A methionine in a loop of the target, a UspA domain-containing protein, lies between the helix and the strand that this nanobody is modelled to cover. All structures and binding outcomes here come from prediction rather than laboratory testing.

Target: MRTYLVIVDETEEAALALRFAARRAAATGGGVQLLALVPKQAFNAFGGVQATIEQEARDRAEVLANGAAGSVLSDAGRMPKIGVRVGDAKTEVTAYLKDHPEVSALVLGAAKEGNPGPLVTHFSASPGSLPCPMIVVPGGMDPDRLDALS

Starting nanobody: QVKLEESGGGLVQAGGSLRLSCAASERSSSMVATAWFRQAPGAEREFVAVINWVVGGTYYADSVKGRFTISRDNAKVTVYLQMNNLKREDTAVYFCAVYEPEKKKREITFKEYWGQGTQVTVSS

Backbone model:
Amino acid sequence: MRTYLVIVDETEEAALALRFAARRAAATGGGVQLLALVPKQAFNAFGGVQATIEQEARDRAEVLANGAAGSVLSDAGRMPKIGVRVGDAKTEVTAYLKDHPEVSALVLGAAKEGNPGPLVTHFSASPGSLPCPMIVVPGGMDPDRLDALS
Amino acid sequence: QVKLEESGGGLVQAGGSLRLSCAASERSSSMVATAWFRQAPGAEREFVAVINWVVGGTYYADSVKGRFTISRDNAKVTVYLQMNNLKREDTAVYFCAVYEPEKKKREITFKEYWGQGTQVTVSS
């Protein structure tokens, strides 16, 4: 049984990563966990404005997570678990993985062109800091080929 | 508490059509997805189709793609499964399921509401 962690994101490469993870989970009788990352606002001086901005960011992340959950249901036949974390993305992914030793792999999408993305860049530079393998799905991958390999 | 009632099952000849309905006892704006599953005798329950309320997308199992269509009627909180060109392997009890998020500080979990099932039998 394999559990895959996927980060909730609007990008096309994230959608490929999600599809890959869901198909692998289905093939192994495992599951998908989604992590919705809510950016922490840098200022704290005006609490009412900051609270509204943070709530709007959380609402947006939750909408994306709920949409992704539907895709996991379609590709894996079960709903995912969804974690919600507020803070720096690299820090919160690391903390989530430490809190969730059942996760067999972190699955990330790499942008087709240019910088592959901040999480891919960060974890590739220090992969020994991860408590599990990382799988990087190329953003330009043909969907039929992705389905054949997953 | 949401209760689901499937209807529209029955006996149909191969190549025929049926339309299943899944009616909810009450509307909830927080519902995120409605899905159809089926279970043939001696088999595990398998996914058939889902409609995603949040982004409006639909997804189908490969075995039914092109033949089955999932749709909804927001006014009546009813989801339909139109099944065309039915085959003997489509014989099963069909269940609908509705998913409603339960938000917590650090996670989202889902309540699952299941119907009792409706039998679809495809004869030669």

Numbering is sequential along each chain, with no antibody scheme. Substituted residues are always the binder's, and the partners they touch are the target's. Each candidate modifies the running best, initially the starting nanobody.

## Candidate 1

Problem: N52K alters a CDR2 residue grazing Asn66, Gly67 and Gly70; E107P alters a CDR3 residue grazing the strand at Ile82 to Val84. Would they improve our design?

Solution: No, a large predicted setback, with no reliable pose. Lysine may suit the helix poorly, or proline may distort CDR3's backbone pairing with the strand.

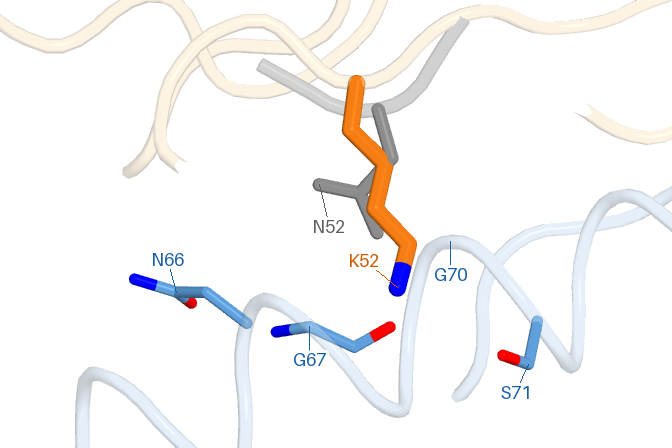
N52K overlaid on the earlier pose near Asn66, Gly67 and Gly70, with the old side chain gray, the new orange and target residues blue. The close-ups each come from a single predicted structure, whose polar contacts are dashed; some don't hold up in repeat predictions, and the text doesn't count them.

## Candidate 2

Problem: Y99D and F110S replace CDR3 rings resting on Leu73 and Met79, and on Ala69, Met79 and Ile82, respectively. Does the binder attach better?

Solution: No, it is predicted to attach far less well, and its placement is uncertain. Small polar groups probably cannot cover this hydrophobic patch.

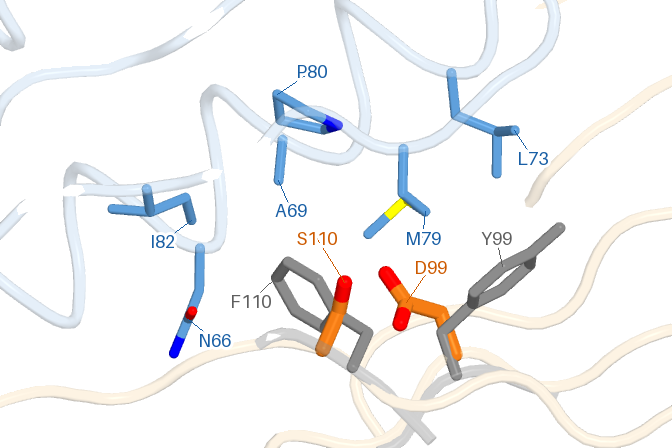
Y99D and F110S overlaid on the earlier pose near target Leu73, Met79 and Ile82.

## Candidate 3

Problem: V54L lengthens a CDR2 residue against Asn66 and Gly67, and E107N removes a charge beside the strand. Does the hold change?

Solution: Yes, the modelled hold weakens sharply, leaving no dependable pose. Leucine may crowd the helix, though either substitution could be responsible.

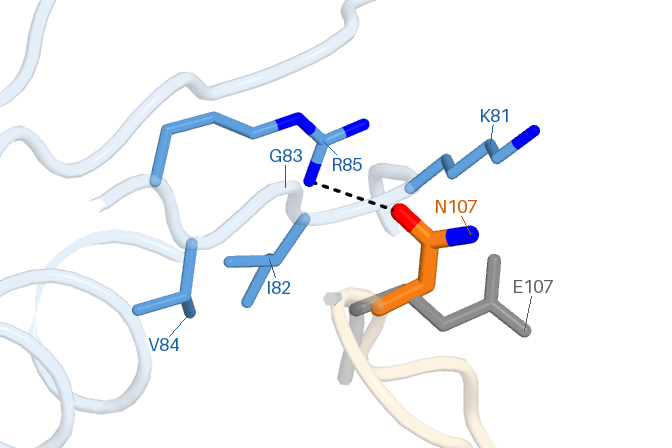
E107N beside target Ile82, Gly83 and Val84.

## Candidate 4

Problem: A35N changes a CDR1 residue brushing Leu73, and Y99S removes the ring on Leu73 and Met79. Is this an improvement?

Solution: No, a large computed setback, without a convincing pose. Both add polarity near Leu73, which probably prefers hydrophobic company.

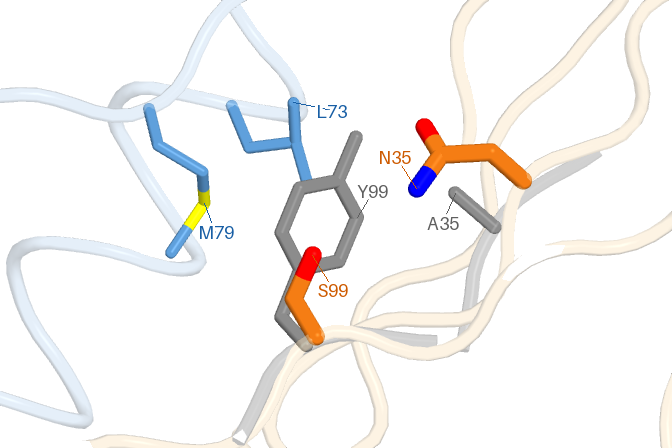
A35N and Y99S near target Leu73 and Met79.

## Candidate 5

Problem: V55I enlarges a CDR2 residue on Gly67, and Y99E replaces the ring on Leu73 and Met79. Is attachment better?

Solution: No, predicted attachment is much poorer, with no clear placement. Burying a carboxylate against hydrophobic residues is a plausible cause, though it is not isolated.

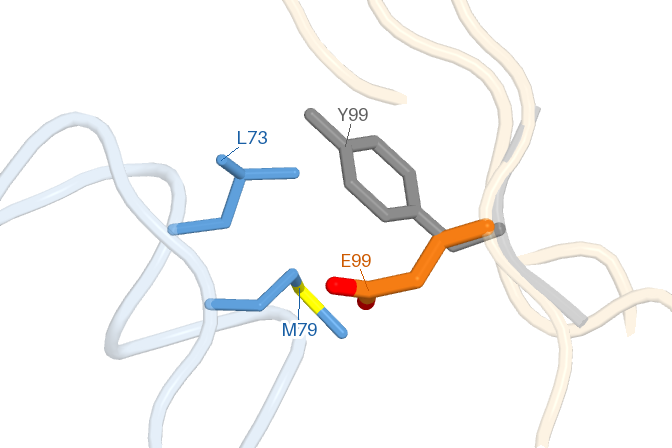
Y99E overlaid on the earlier pose by target Leu73 and Met79.

## Candidate 6

Problem: E107D shortens the acid grazing the strand, and F110I replaces the ring on Ala69, Met79 and Ile82. Does the binder hold differently?

Solution: Yes, its predicted hold weakens. Asp107 gains a salt bridge with Arg85, but Ile110 misses Ala69, and binder Lys105 loses its backbone hydrogen bond to Arg58. The losses apparently outweigh the gain.

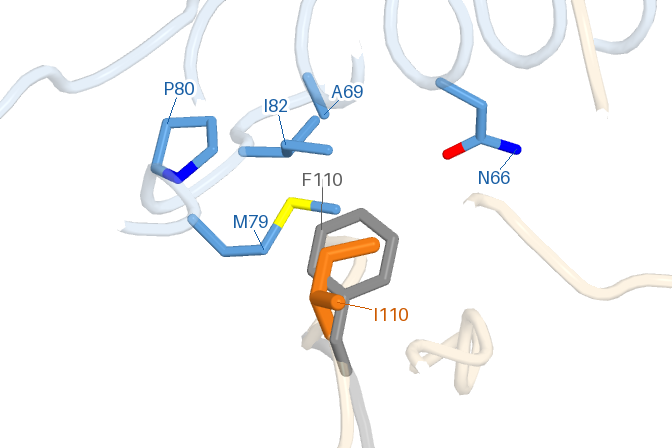
F110I near target Ala69, Met79 and Ile82.

## Candidate 7

Problem: N52D turns the amide brushing Asn66, Gly67 and Gly70 into an acid. Would it improve on the running best?

Solution: Yes, a predicted improvement, and N52D is carried forward. Asp52 only grazes Asn66 and Gly67, so contacts do not explain the gain.

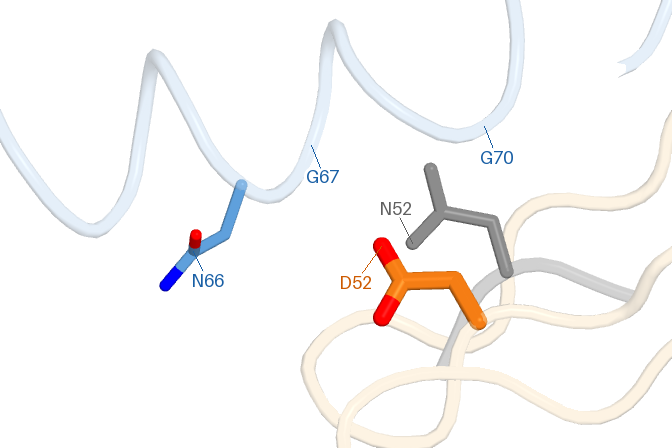
N52D beside target Asn66, Gly67 and Gly70.

## Candidate 8

Problem: In CDR3, P101Q replaces a proline without a steady partner. R106G removes a side chain lying against Arg85, at a position whose backbone bonds to Val84. Does the binder attach better?

Solution: Yes, it is predicted to, and both join the running best. Gln101 hydrogen-bonds to Asn66, while Gly106 keeps the backbone bond. Binder Tyr59 and Glu107 gain hydrogen bonds to the Gly67 backbone and His100, respectively; binder Lys105 loses its bond to Arg58. New bonds and relief of repulsion between the arginines may both contribute.

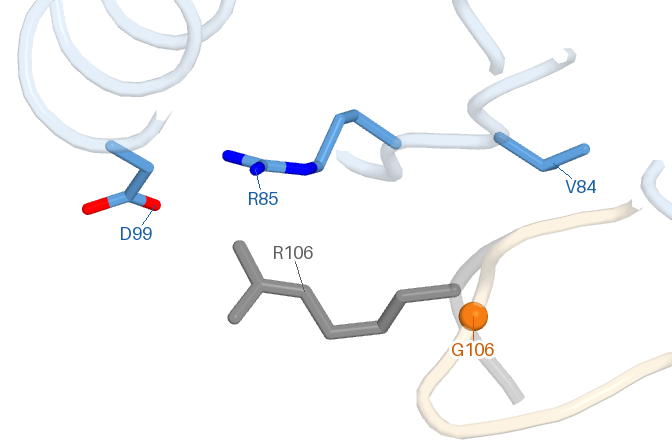
R106G beside target Val84 and Arg85.

## Candidate 9

Problem: D52E lengthens an acid now lacking steady contacts, and Y99F removes the hydroxyl from the ring on Leu73 and Met79. Is the hold any different?

Solution: Not really; it is predicted to be much the same, and neither is kept. Glu52 hydrogen-bonds to the Gly70 backbone. Phe99 preserves the packing, suggesting the ring matters more than its hydroxyl.

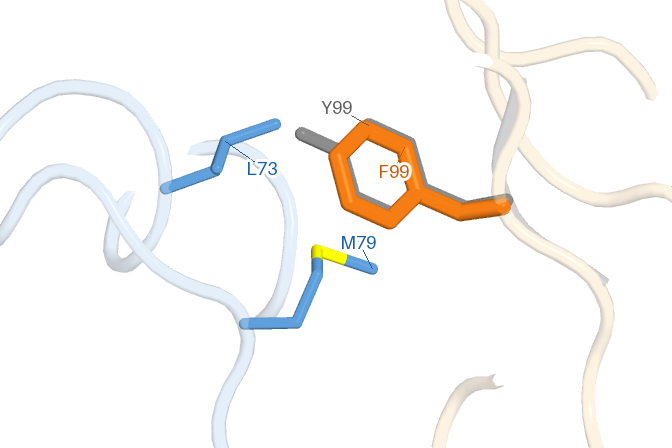
Y99F against target Leu73 and Met79.

## Candidate 10

Problem: I108W enlarges a CDR3 residue that touches Glu62 and Ile82 and pairs with the Ile82 backbone. Would the swap help?

Solution: No, it is a lateral change in the prediction and is not kept. Trp108 adds packing against Asn66 and Val84 and a hydrogen bond to Asn66. Binder Gln101 bonds to Glu62, and binder Glu107 pairs with Arg85. Extra contacts need not bring a net gain.

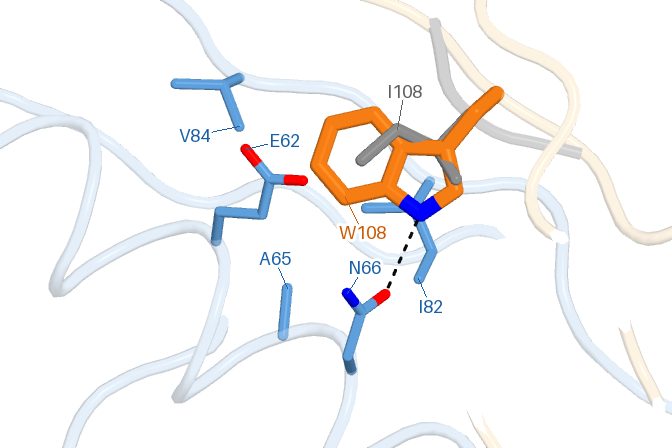
I108W among target Glu62, Asn66, Ile82 and Val84.

## Candidate 11

Problem: Q101G removes the amide bonded to Asn66, and F110L replaces the ring now on Met79, Pro80 and Ile82. Does attachment improve?

Solution: No, computed attachment is far poorer, with no trustworthy pose. Glycine may loosen the loop, and leucine may fill the ring's space badly.

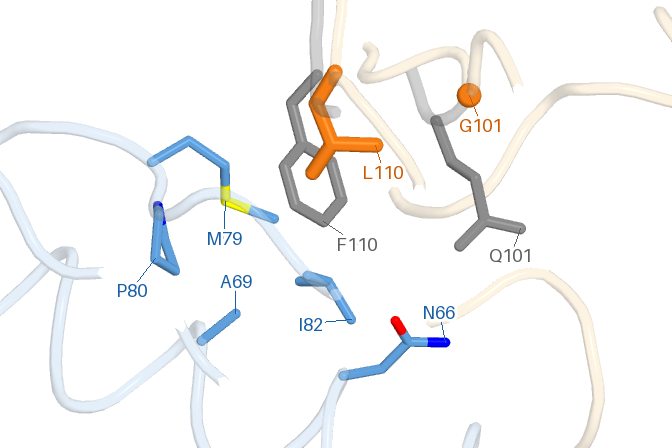
Q101G and F110L near target Asn66, Met79 and Ile82.

## Candidate 12

Problem: K103N replaces the CDR3 lysine salt-bridged to Glu62, while I108W again enlarges the residue on Glu62 and Ile82. Does the grip change?

Solution: Not really; the predicted grip is similar, so the running best stays. Asn103 only brushes Glu62, and Trp108 repeats its added contacts. The salt bridge may be dispensable, or tryptophan may compensate.

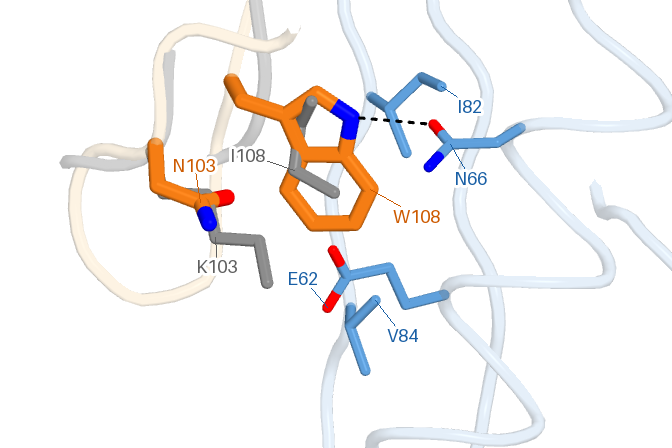
K103N and I108W near target Glu62, Asn66 and Ile82.

## Candidate 13

Problem: T109I makes a CDR3 residue resting on Lys81 more hydrophobic. Is it an improvement?

Solution: No, a predicted sideways step, which is not adopted. Ile109 scarcely reaches Lys81, suggesting this contact matters little.

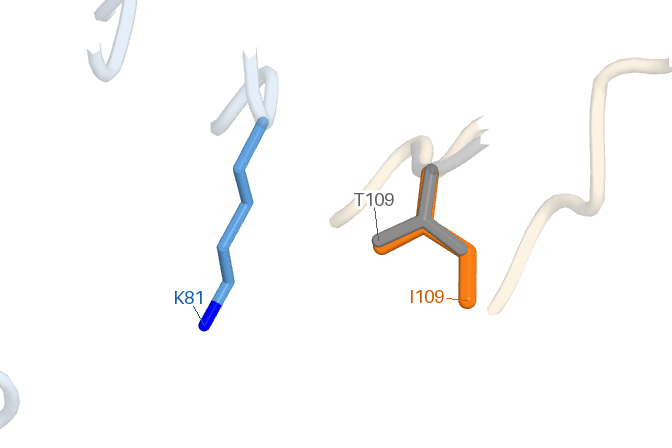
T109I beside target Lys81.

## Candidate 14

Problem: Y99L replaces the ring on Leu73 and Met79, and E100L changes its neighbor, which has no steady partner. Does the binder attach better?

Solution: No, it is expected to attach far less well, and no firm pose emerges. Position 99 may need a ring as well as hydrophobicity, or losing Glu100 may disturb CDR3.

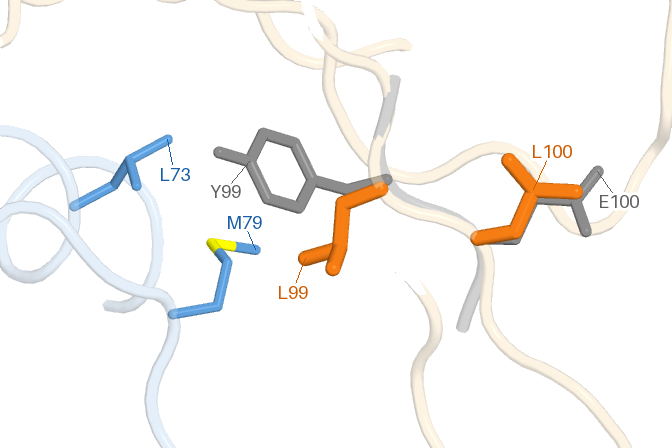
Y99L and E100L overlaid on the earlier pose near target Leu73 and Met79.

## Candidate 15

Problem: V50I enlarges a CDR2 residue on Leu73, and I108N makes the residue on Glu62 and Ile82 polar. Does the hold differ?

Solution: Yes, the predicted hold drops steeply, leaving the placement unresolved. Asparagine may cover Ile82 poorly, or Ile50 may crowd Leu73.

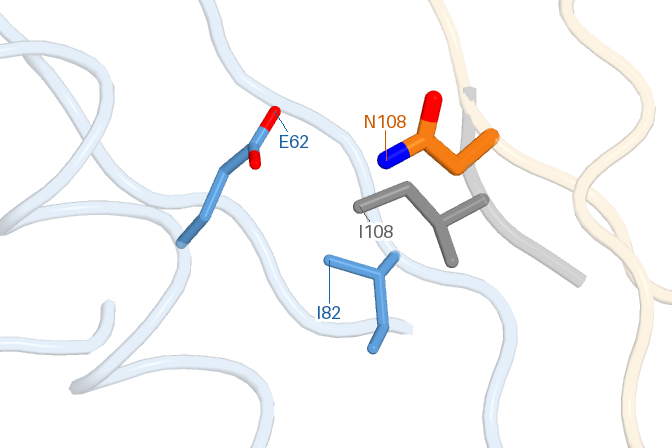
I108N near target Glu62 and Ile82.

## Candidate 16

Problem: I108F puts a phenyl ring where isoleucine meets Glu62 and Ile82. Would it improve the running best?

Solution: No, a predicted setback. Phe108 keeps the same partners and backbone bond, so contacts offer no explanation. Neither does size alone, since tryptophan is tolerated.

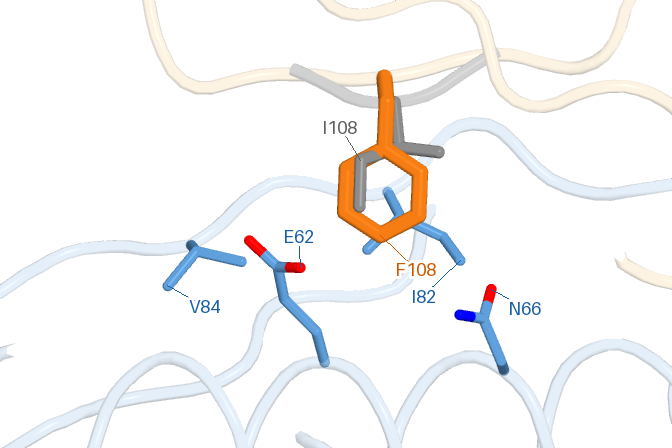
I108F near target Glu62 and Ile82.

## Candidate 17

Problem: A33F enlarges a CDR1 residue without steady contacts, and F110Y adds a hydroxyl to the ring on Met79, Pro80 and Ile82. Is attachment better?

Solution: Yes, modelled attachment improves, and both are carried forward. Phe33 covers Asn66, Ala69, Gly70 and Met79. Tyr110 hydrogen-bonds to Asn66 and touches Ala69, Met79 and Ile82. Binder Lys103 settles against Glu62, while the hydrogen bonds to target Gly67 and His100 disappear. Fuller packing over small helix residues, the new hydrogen bond, or both may explain the gain.

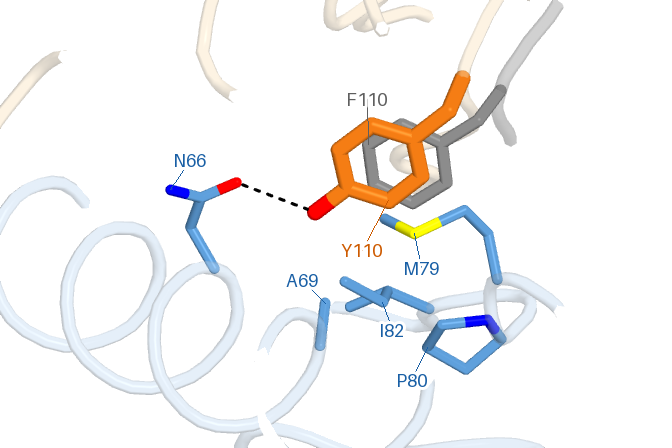
F110Y among target Asn66, Ala69, Met79 and Ile82.

## Candidate 18

Problem: Y59V replaces a CDR2 ring on Gly70, Ser71 and Ser74; Y110I replaces the ring spanning Asn66, Ala69, Met79 and Ile82. Does the binder hold differently?

Solution: Yes, its predicted hold is far weaker. Val59 reaches only Ser74, and Ile110 only Met79, without the Asn66 hydrogen bond. These shorter side chains probably cannot span the same surface.

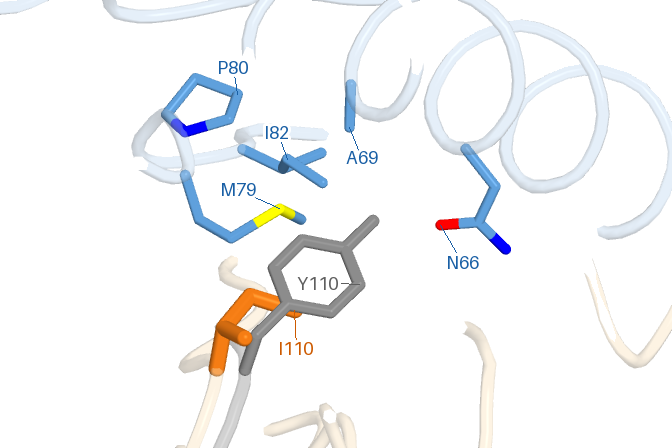
Y110I near target Asn66, Met79 and Ile82.

## What this target wants

The best design overall is candidate 17, carrying A33F, N52D, P101Q, R106G and F110Y. It is predicted to bind far better than the start, with a confidently modelled interface.

Final nanobody: QVKLEESGGGLVQAGGSLRLSCAASERSSSMVFTAWFRQAPGAEREFVAVIDWVVGGTYYADSVKGRFTISRDNAKVTVYLQMNNLKREDTAVYFCAVYEQEKKKGEITYKEYWGQGTQVTVSS

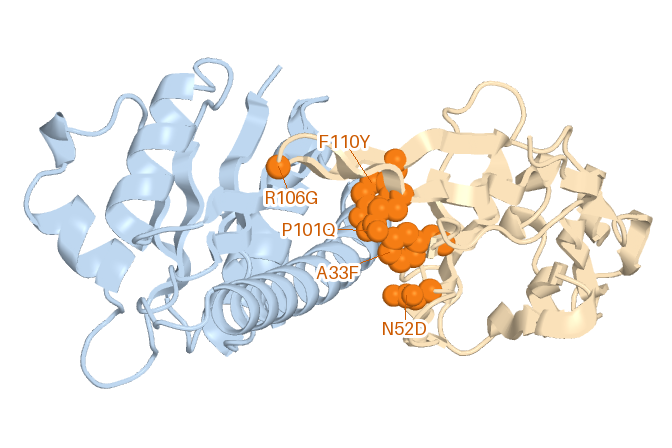
The final complex, with the target pale blue, the binder pale orange and side chains that differ from the start as orange spheres.

The predictions favor aromatic rings at binder positions 33, 99 and 110, around target Met79 and nearby Ala69, Leu73 and Ile82, although that evidence comes from paired substitutions. Binder Phe47, Val50 and Tyr59 extend the cover along the helix. Binder Gly106 and Ile108 pair with the target's strand through their backbones, and position 108 accepts tryptophan as well as isoleucine.

Among polar groups, the favored design has aspartate at binder position 52 and hydrogen-bond partners for target Asn66 at 101 and 110. The predictions argue against small or charged replacements for the rings, aliphatic residues at 110, phenylalanine at 108 and, more tentatively, a positive charge beside target Arg85.